Q: What is the target, and where does the binder sit?

A: It is a LytTR family DNA-binding domain-containing protein from Cellulosilyticum, possibly a single domain of it. A helical minibinder lies across a largely hydrophobic surface of helices, strands and loops. All structures and outcomes here come from computed models, not from measurements.

Q: Here is the target: MLNFSDENSTYSFRTTVGRVSVSAKEIMYFSYSDRHVYLHTINGVFKTKIVRFKDLEDILKEPEFVSIHRACIVNICYIKSIGGITLIMENGEKLSISRYKMLEMKEKIKALDIVGAY

And the starting binder, our first parent: MTLESVIKELNKLIEESEKLSDEEVARRAEEIQRKFKKAEKEEKEEIEEEELEILTFIIFLLLRILLLRVRKKFGKKSKAAKIIKEFFKEMQ

Predicted starting complex, target first:
């Protein structure tokens, strides 16, 4: 089910600047670089203490979160457009889709409760 | 008709959907669905499987974005939402 009600989940992440509470709708995307998982929100970017990027797939419950490659999970509510293999985000940032991840995501998209969003 | 042109039309519809009625979005989505059927059939043997998979994933992602916007604006049972769900059905 795509959840666009006001009852979006609230997440709490340990970060280098303390515990950060964010709702799902405030999260734009997660990225992984230099062995750190970064949380990108409308209010700022936070370096989390999450060890494995893959664990985010089990933590994030909302269907809006889509893995576009092994180091990036995006909230599709913040995608403005897609040109070629590049996502153009509402804030102007550009994120690239990975070919390898696209095959994996086709299987996961079929398994998501997108039926509930119908 | 190509899958890349379907992608361009979906991007345009997503952008314009904020200014369109439920009926107009539904009509445009249905037209794009017909173009997708033709493009998929015509391109299946002309392009590599890898490229077909990439283009199909992008179309699927754009449909998810469009569905989210349509449901927010017009509701889950809107005419546009129903057409977009049917479009998803054909991609599986």
């Amino acid at each position: 089910m795509l959840n666009f009600s006001d009852e979006n989940s609230t997440y709490s992440f340990r970060t280098t600047v303390g515990r950060v509470s964010v709702s799902a709708k405030e999260i734009m995307y997660f990225s992984y670089s230099d062995r750190h998982v970064y949380l990108h929100t409308i209010n700022g970017v936070f370096k989390t203490k999450i060890v494995r990027f893959k664990d985010l797939e089990d933590i994030l419950k909302e269907p809006e979160f889509v893995s576009i490659h092994r180091a990036c999970i995006v909230n599709i509510c913040y995608i403005k457009s897609i040109g070629g293999i590049t996502l153009i985000m509402e804030n102007g940032e550009k994120l690239s889709i990975s070919r390898y991840k696209m095959l994996e995501m086709k299987e996961k998209i079929k398994a998501l409760d997108i039926v509930g969003a119908y | 008709m190509t899958l890349e042109s379907v992608i361009k039309e979906l991007n345009k519809l997503i952008e314009e959907s904020e200014k369109l009625s439920d009926e107009e979005v539904a009509r445009r989505a249905e037209e794009i669905q017909r173009k997708f059927k033709k493009a998929e059939k015509e391109e299946k043997e002309e392009i590599e499987e890898e490229e077909l998979e990439i283009l199909t994933f992008i179309i699927f992602l754009l449909l998810r974005i469009l569905l989210l916007r349509v449901r927010k604006k017009f509701g889950k049972k809107s005419k546009a939402a129903k057409i977009i769900k049917e479009f998803f059905k054909e991609m599986q």

What does Phe60Leu do?

A: Phe60, on the binder's third helix, rests against target Ile109. The variant comes out behind in the prediction. Leucine meets target Lys106 and Lys110 instead and the binder shifts, suggesting that the ring helps seat the helix.

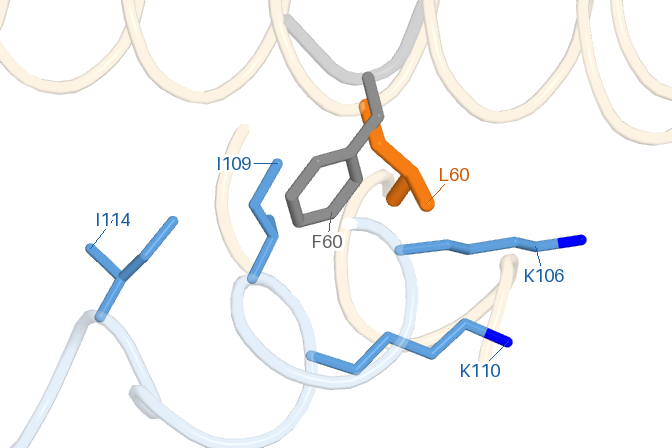
Phe60Leu, with the old side chain gray, the new one orange, and target Lys106, Ile109 and Lys110 blue. Only one of the repeated predictions is pictured each time, with dashes for its possible hydrogen bonds; the text goes by what most predictions agree on, which may be fewer bonds.

Q: And Ile65Lys, on the same helix?

A: Ile65 touches target Ile79. The mutation is predicted to be severely damaging. No reliable binding arrangement emerges, probably because a charge is costly to bury on this hydrophobic patch.

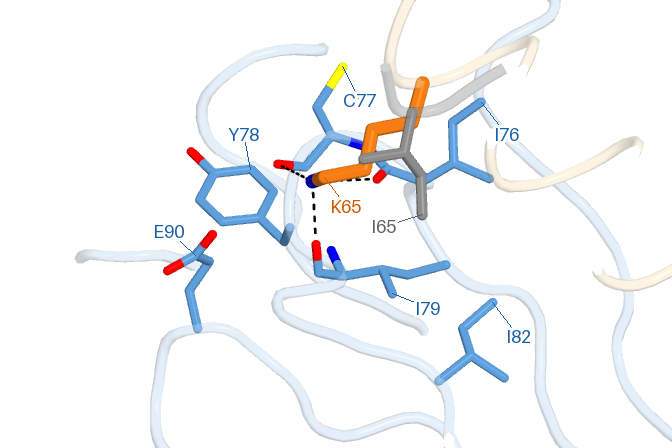
Ile65Lys beside target Ile76, Ile79 and Ile82.

Q: What about Arg64Lys with Lys85Arg?

A: Arg64 hydrogen-bonds to the target's Pro63 backbone and touches its Ile76 and Ile114; Lys85, on the binder's fourth helix, has no lasting partner. The pair is predicted to be damaging. Lys64 keeps the backbone bond but trades target Ile114 for Tyr118, while Arg85 reaches target Val115. These contacts do not explain the setback.

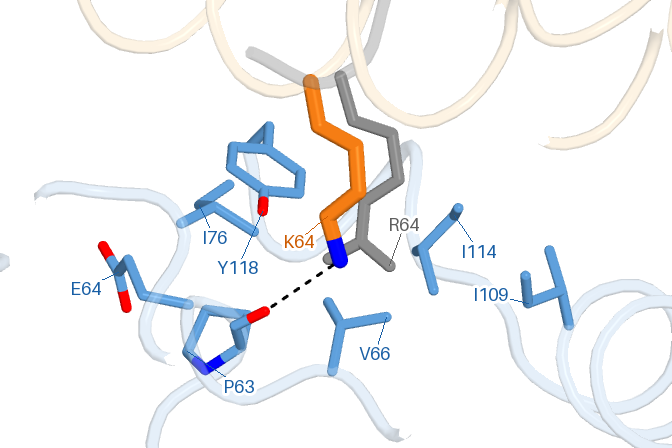
Arg64Lys among target Pro63, Ile76, Ile114 and Tyr118.

Q: Leu61Ile with Phe88Tyr?

A: Leu61 lies against target Val66 and Ile82, and Phe88 against target Ile114. The prediction puts this variant behind. Its placement is too uncertain for contacts to show why.

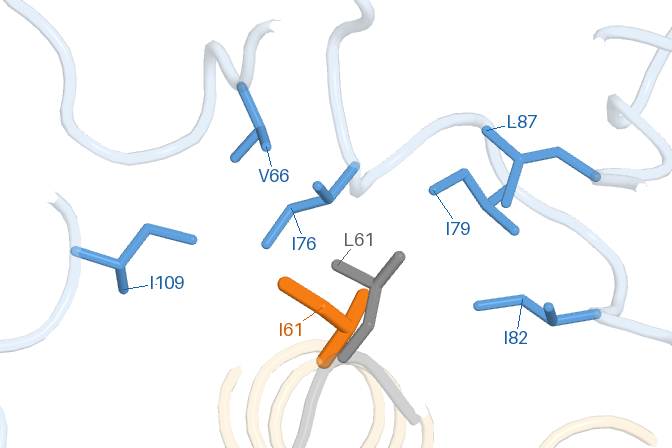
Leu61Ile near target Val66 and Ile82.

Q: Suppose Lys85Arg comes with Ile65Val?

A: The parent still has Ile65 against target Ile79 and Lys85 unengaged. This variant comes out ahead in the prediction and becomes the parent. Valine touches target Ile76 as well as Ile79, while Arg85 only grazes target Tyr118. The smaller side chain may fit more neatly, though neither mutation is tested alone.

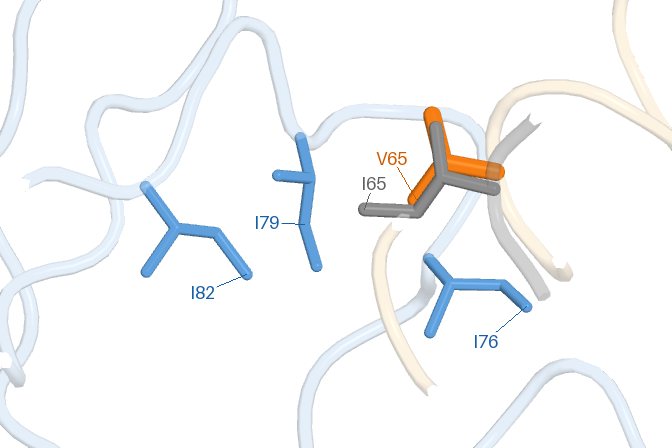
Ile65Val beside target Ile76 and Ile79.

Q: How does Phe57Val fare?

A: Phe57 leans on Met102 and Met105 in a target helix. The mutation is predicted to be strongly advantageous and is carried forward. Valine keeps both methionines and adds target Lys106, while binder Arg71, Phe88 and Lys89 gain contacts. Less bulk may let the binder settle closer.

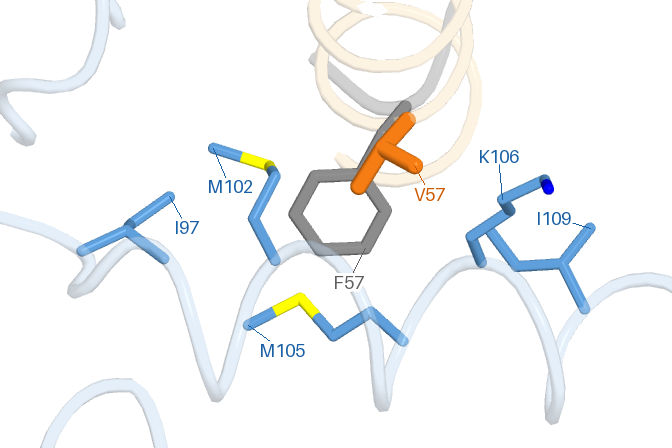
Phe57Val facing target Met102, Met105 and Lys106.

Q: And Gln92Asn, at the binder's tail?

A: Gln92 hydrogen-bonds to the backbone of target Ile109 and Leu112. Shortening it is predicted to be damaging. Asparagine merely brushes target Lys110, its amide apparently unable to reach those partners.

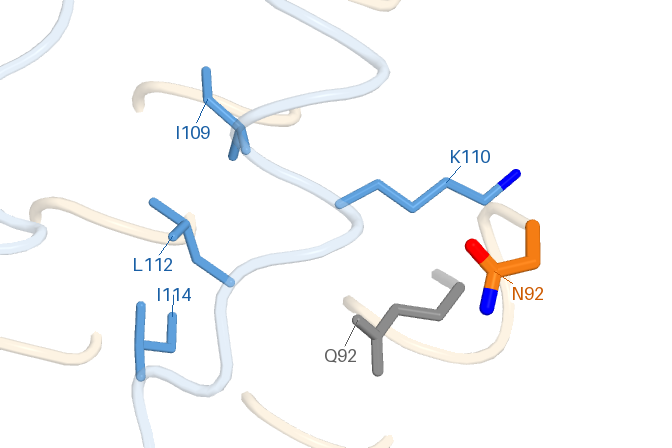
Gln92Asn near target Ile109, Lys110 and Leu112.

Q: What of Glu53Val with Phe60Met?

A: Glu53 forms a salt bridge with target Lys106, and Phe60 touches target Ile109. The pair is predicted to be tolerated, about level with the parent, which stays. Val53 hardly engages, while Met60 spans target Lys106, Ile109 and Lys110. Added packing may offset the lost bridge and two backbone bonds lost elsewhere.

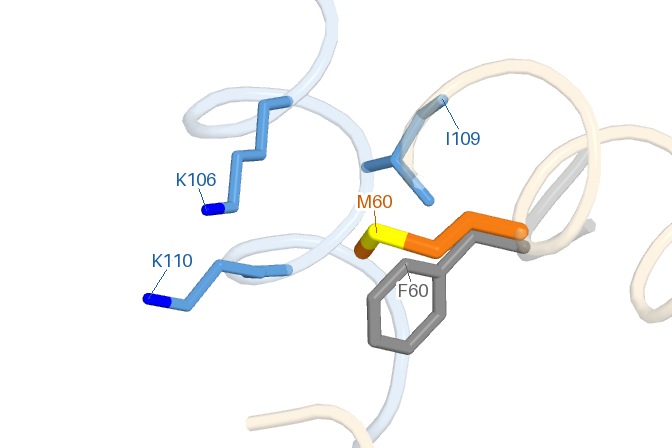
Phe60Met beside target Lys106, Ile109 and Lys110.

Q: Ile54Thr with Val65Leu?

A: Ile54 meets target Met102, and Val65 target Ile79. The variant comes out far behind in the prediction. Both contacts persist, but binder Leu68 and Arg71 lose target Phe4. Threonine's polarity or leucine's shape could be responsible.

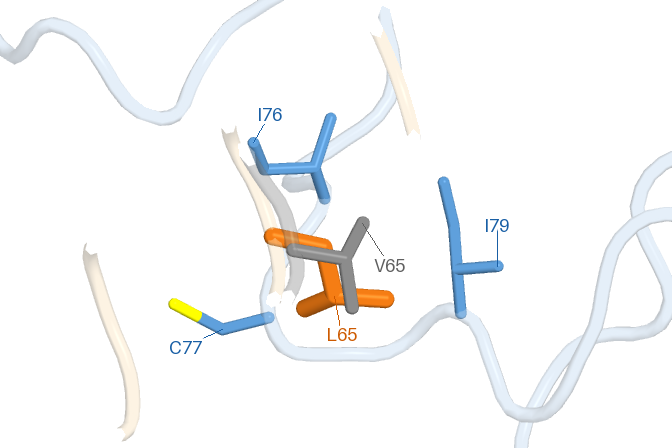
Val65Leu beside target Ile76, Cys77 and Ile79.

Q: What if Leu61Ile accompanies Arg69Gln?

A: Leu61 touches target Ile82; Arg69 bonds to the target's Ile79 backbone and pairs with its Glu90. This is predicted to be very damaging. Ile61 adds target Met105 and Ile109, but Gln69 only skims Glu90. Losing arginine's charge and reach may matter, as may isoleucine's branching.

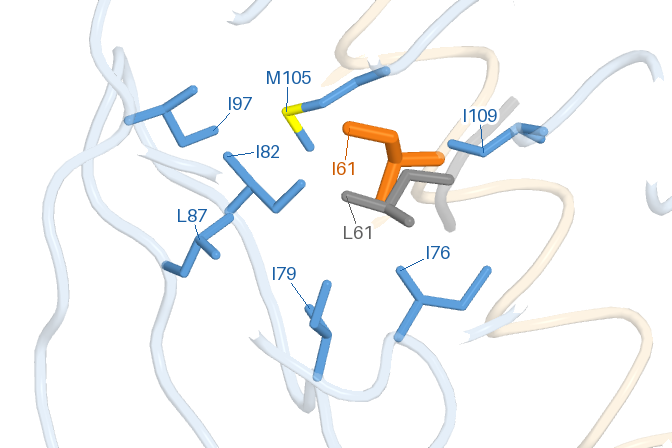
Leu61Ile among target Ile82, Met105 and Ile109.

Q: And Glu53Phe with Phe88Leu?

A: Glu53 still pairs with target Lys106, and Phe88 rests on target Leu112 and Ile114. The prediction puts this variant ahead, making it the parent. Phe53 covers target Met102, Leu103 and Lys106, while Leu88 keeps Ile114. Broader hydrophobic cover may outweigh the salt bridge, but either mutation could contribute.

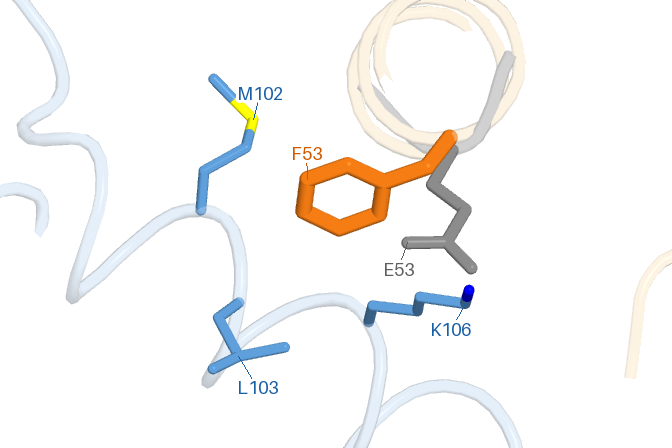
Glu53Phe facing target Met102, Leu103 and Lys106.

Q: What does Leu61Met do?

A: Leu61 now touches target Ile76 and Ile82. Methionine is predicted to be severely damaging. It loses Ile76 while reaching target Ile79, Ile97 and Met105. Leucine's shape seems to matter more than extra reach.

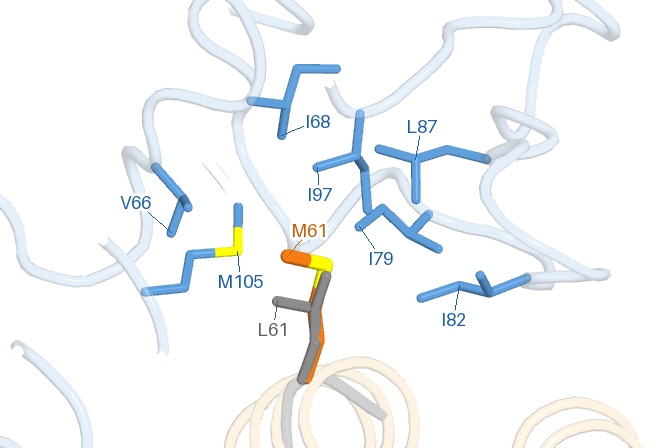
Leu61Met among target Ile79, Ile82, Ile97 and Met105.

Q: Ile58Thr with Arg71Ile?

A: Ile58 contacts target Ile82 and Met102; Arg71 touches target Asn3 and Tyr118, bonding to the latter's backbone. The pair falls far behind in the prediction. Thr58 gains a backbone bond to target Gly84 but loses Met102, and Ile71 retains only packing against Tyr118. Both losses plausibly count.

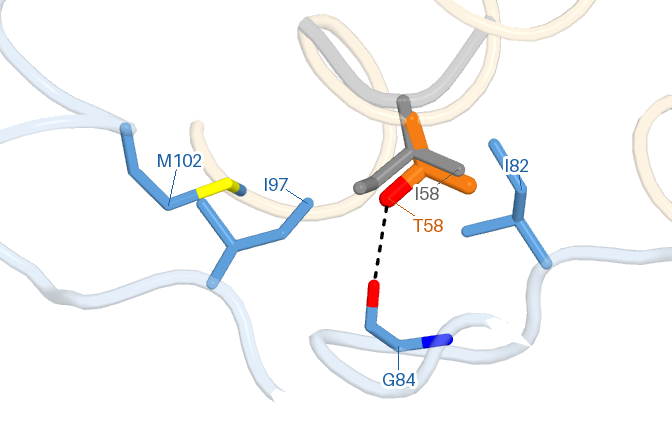
Ile58Thr near target Ile82, Gly84 and Met102.

Q: How about Phe60Ile?

A: Phe60 now sits against target Ile109 and Leu112. The mutation is predicted to be damaging. Isoleucine keeps only Ile109, the binder moves, and its Arg85 and Lys89 lose target Ile114. Like leucine, isoleucine may be too short here.

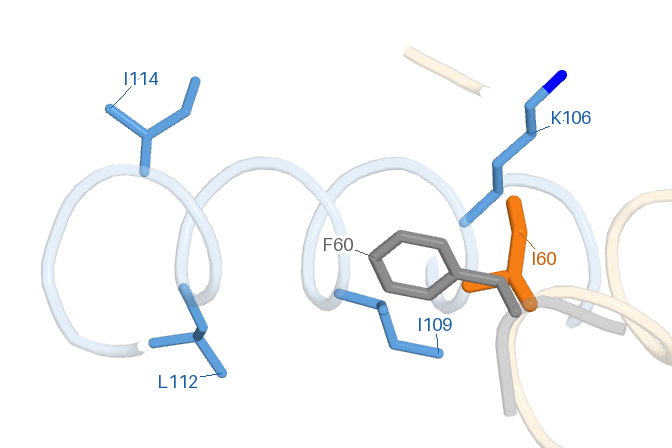
Phe60Ile beside target Ile109, Leu112 and Ile114.

Q: And Ile58Leu with Gln92Met?

A: Ile58 spans target Ile82 and Met102, while Gln92 bonds to the backbone of target Ile109 and Leu112. The prediction leaves this variant far behind. The binder shifts, Leu58 loses Ile82, and Met92 finds no stable partner. Methionine's lack of an amide is probably part of the reason.

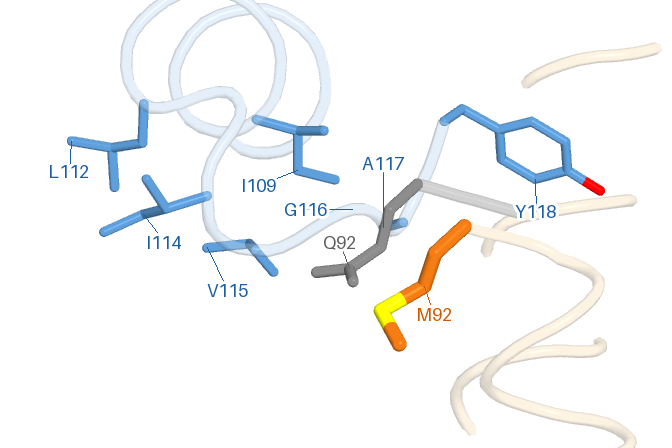
Gln92Met near target Ile109, Leu112 and Ile114.

Q: What about Leu62Phe with Arg64Lys?

A: Leu62 touches target Ile82; Arg64 hydrogen-bonds to target Pro63 and Tyr118 and lies along Ile76 and Leu112. Together they are predicted to be highly damaging. The binder repositions, with Phe62 on target Ile76 and Lys64 touching only Tyr118, and binder Asn11 loses its bond to target Ile82. The ring may crowd the interface, and lysine may anchor it less well.

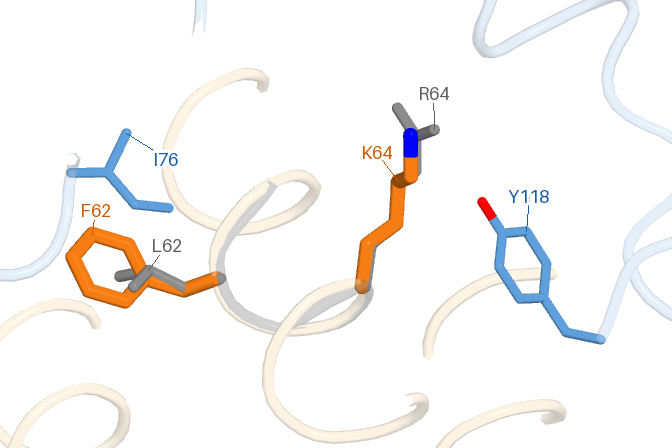
Arg64Lys and Leu62Phe near target Ile76 and Tyr118, with the old binder laid onto the new pose.

Q: Ile54Thr with Val65Arg?

A: Ile54 rests on target Met102, and Val65 on target Ile76 and Ile79. The variant comes out far behind in the prediction, with no dependable placement. As with lysine earlier, a charge at binder position 65 probably suits this patch poorly, though threonine may contribute.

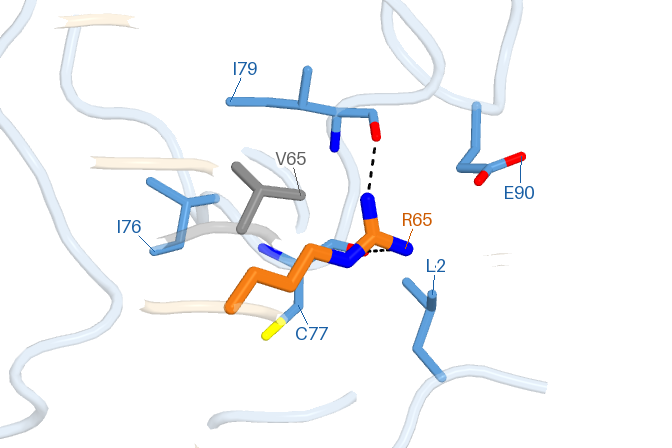
Val65Arg near target Ile76, Ile79 and Glu90.

Q: And Phe60Trp with Leu62Ser?

A: Phe60 contacts target Ile109 and Leu112, and Leu62 target Ile82. The combination is predicted to be very damaging. Trp60 exchanges target Leu112 for Met105, while Ser62 scarcely reaches Ile82. One may be too bulky, the other too small and polar.

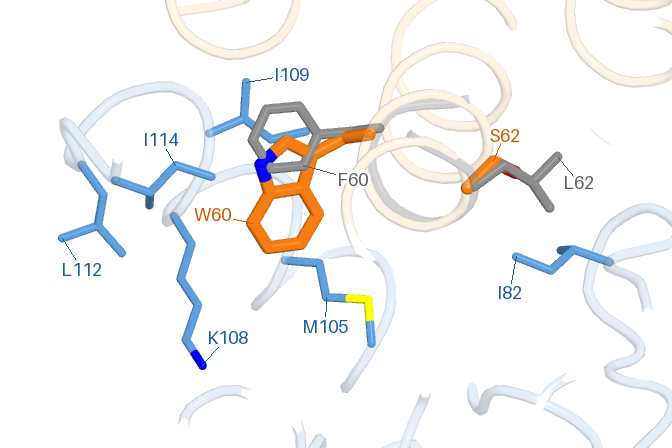
Phe60Trp and Leu62Ser near target Ile82, Met105, Ile109 and Leu112.

Q: Which design is best overall?

A: The one carrying Glu53Phe, Phe57Val, Ile65Val, Lys85Arg and Phe88Leu, which comes out far ahead of the start in the prediction, with a confidently modelled interface.

Its sequence is: MTLESVIKELNKLIEESEKLSDEEVARRAEEIQRKFKKAEKEEKEEIEEEELFILTVIIFLLLRVLLLRVRKKFGKKSKAAKIIREFLKEMQ

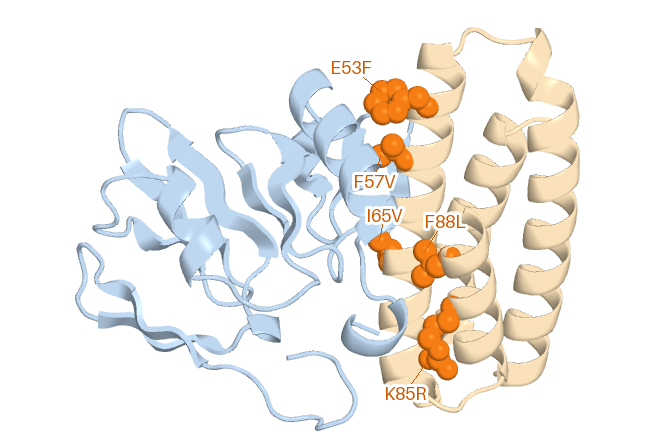
The final complex, target pale blue and binder pale orange, with side chains that differ from the start as orange spheres.

Q: So what does this target want from a binder?

A: The predictions favor a closely fitted hydrophobic face on the binder's third helix. Phe53, Ile54 and a small Val57 cover the target helix around Met102, and Phe60 meets target Ile109 and Leu112. Binder Ile58, Leu61 and Leu62 gather around target Ile82, and a compact Val65 fits target Ile76 and Ile79. From the fourth helix, Arg85, Leu88 and Lys89 surround target Ile114.

Around that face, the predictions favor polar side chains that reach the target's backbone: binder Asn11, Arg64, Arg69, Arg71 and Gln92. Binder Glu50 and Arg69 add salt bridges to target Arg99 and Glu90.

They disfavor a positive charge at binder position 65, leucine or isoleucine at 60, replacing Leu61 and shortening Gln92. Polar residues at 54, 58 and 62 and replacements for arginines 64, 69 and 71 also look unfavorable, though that evidence comes only from paired mutations.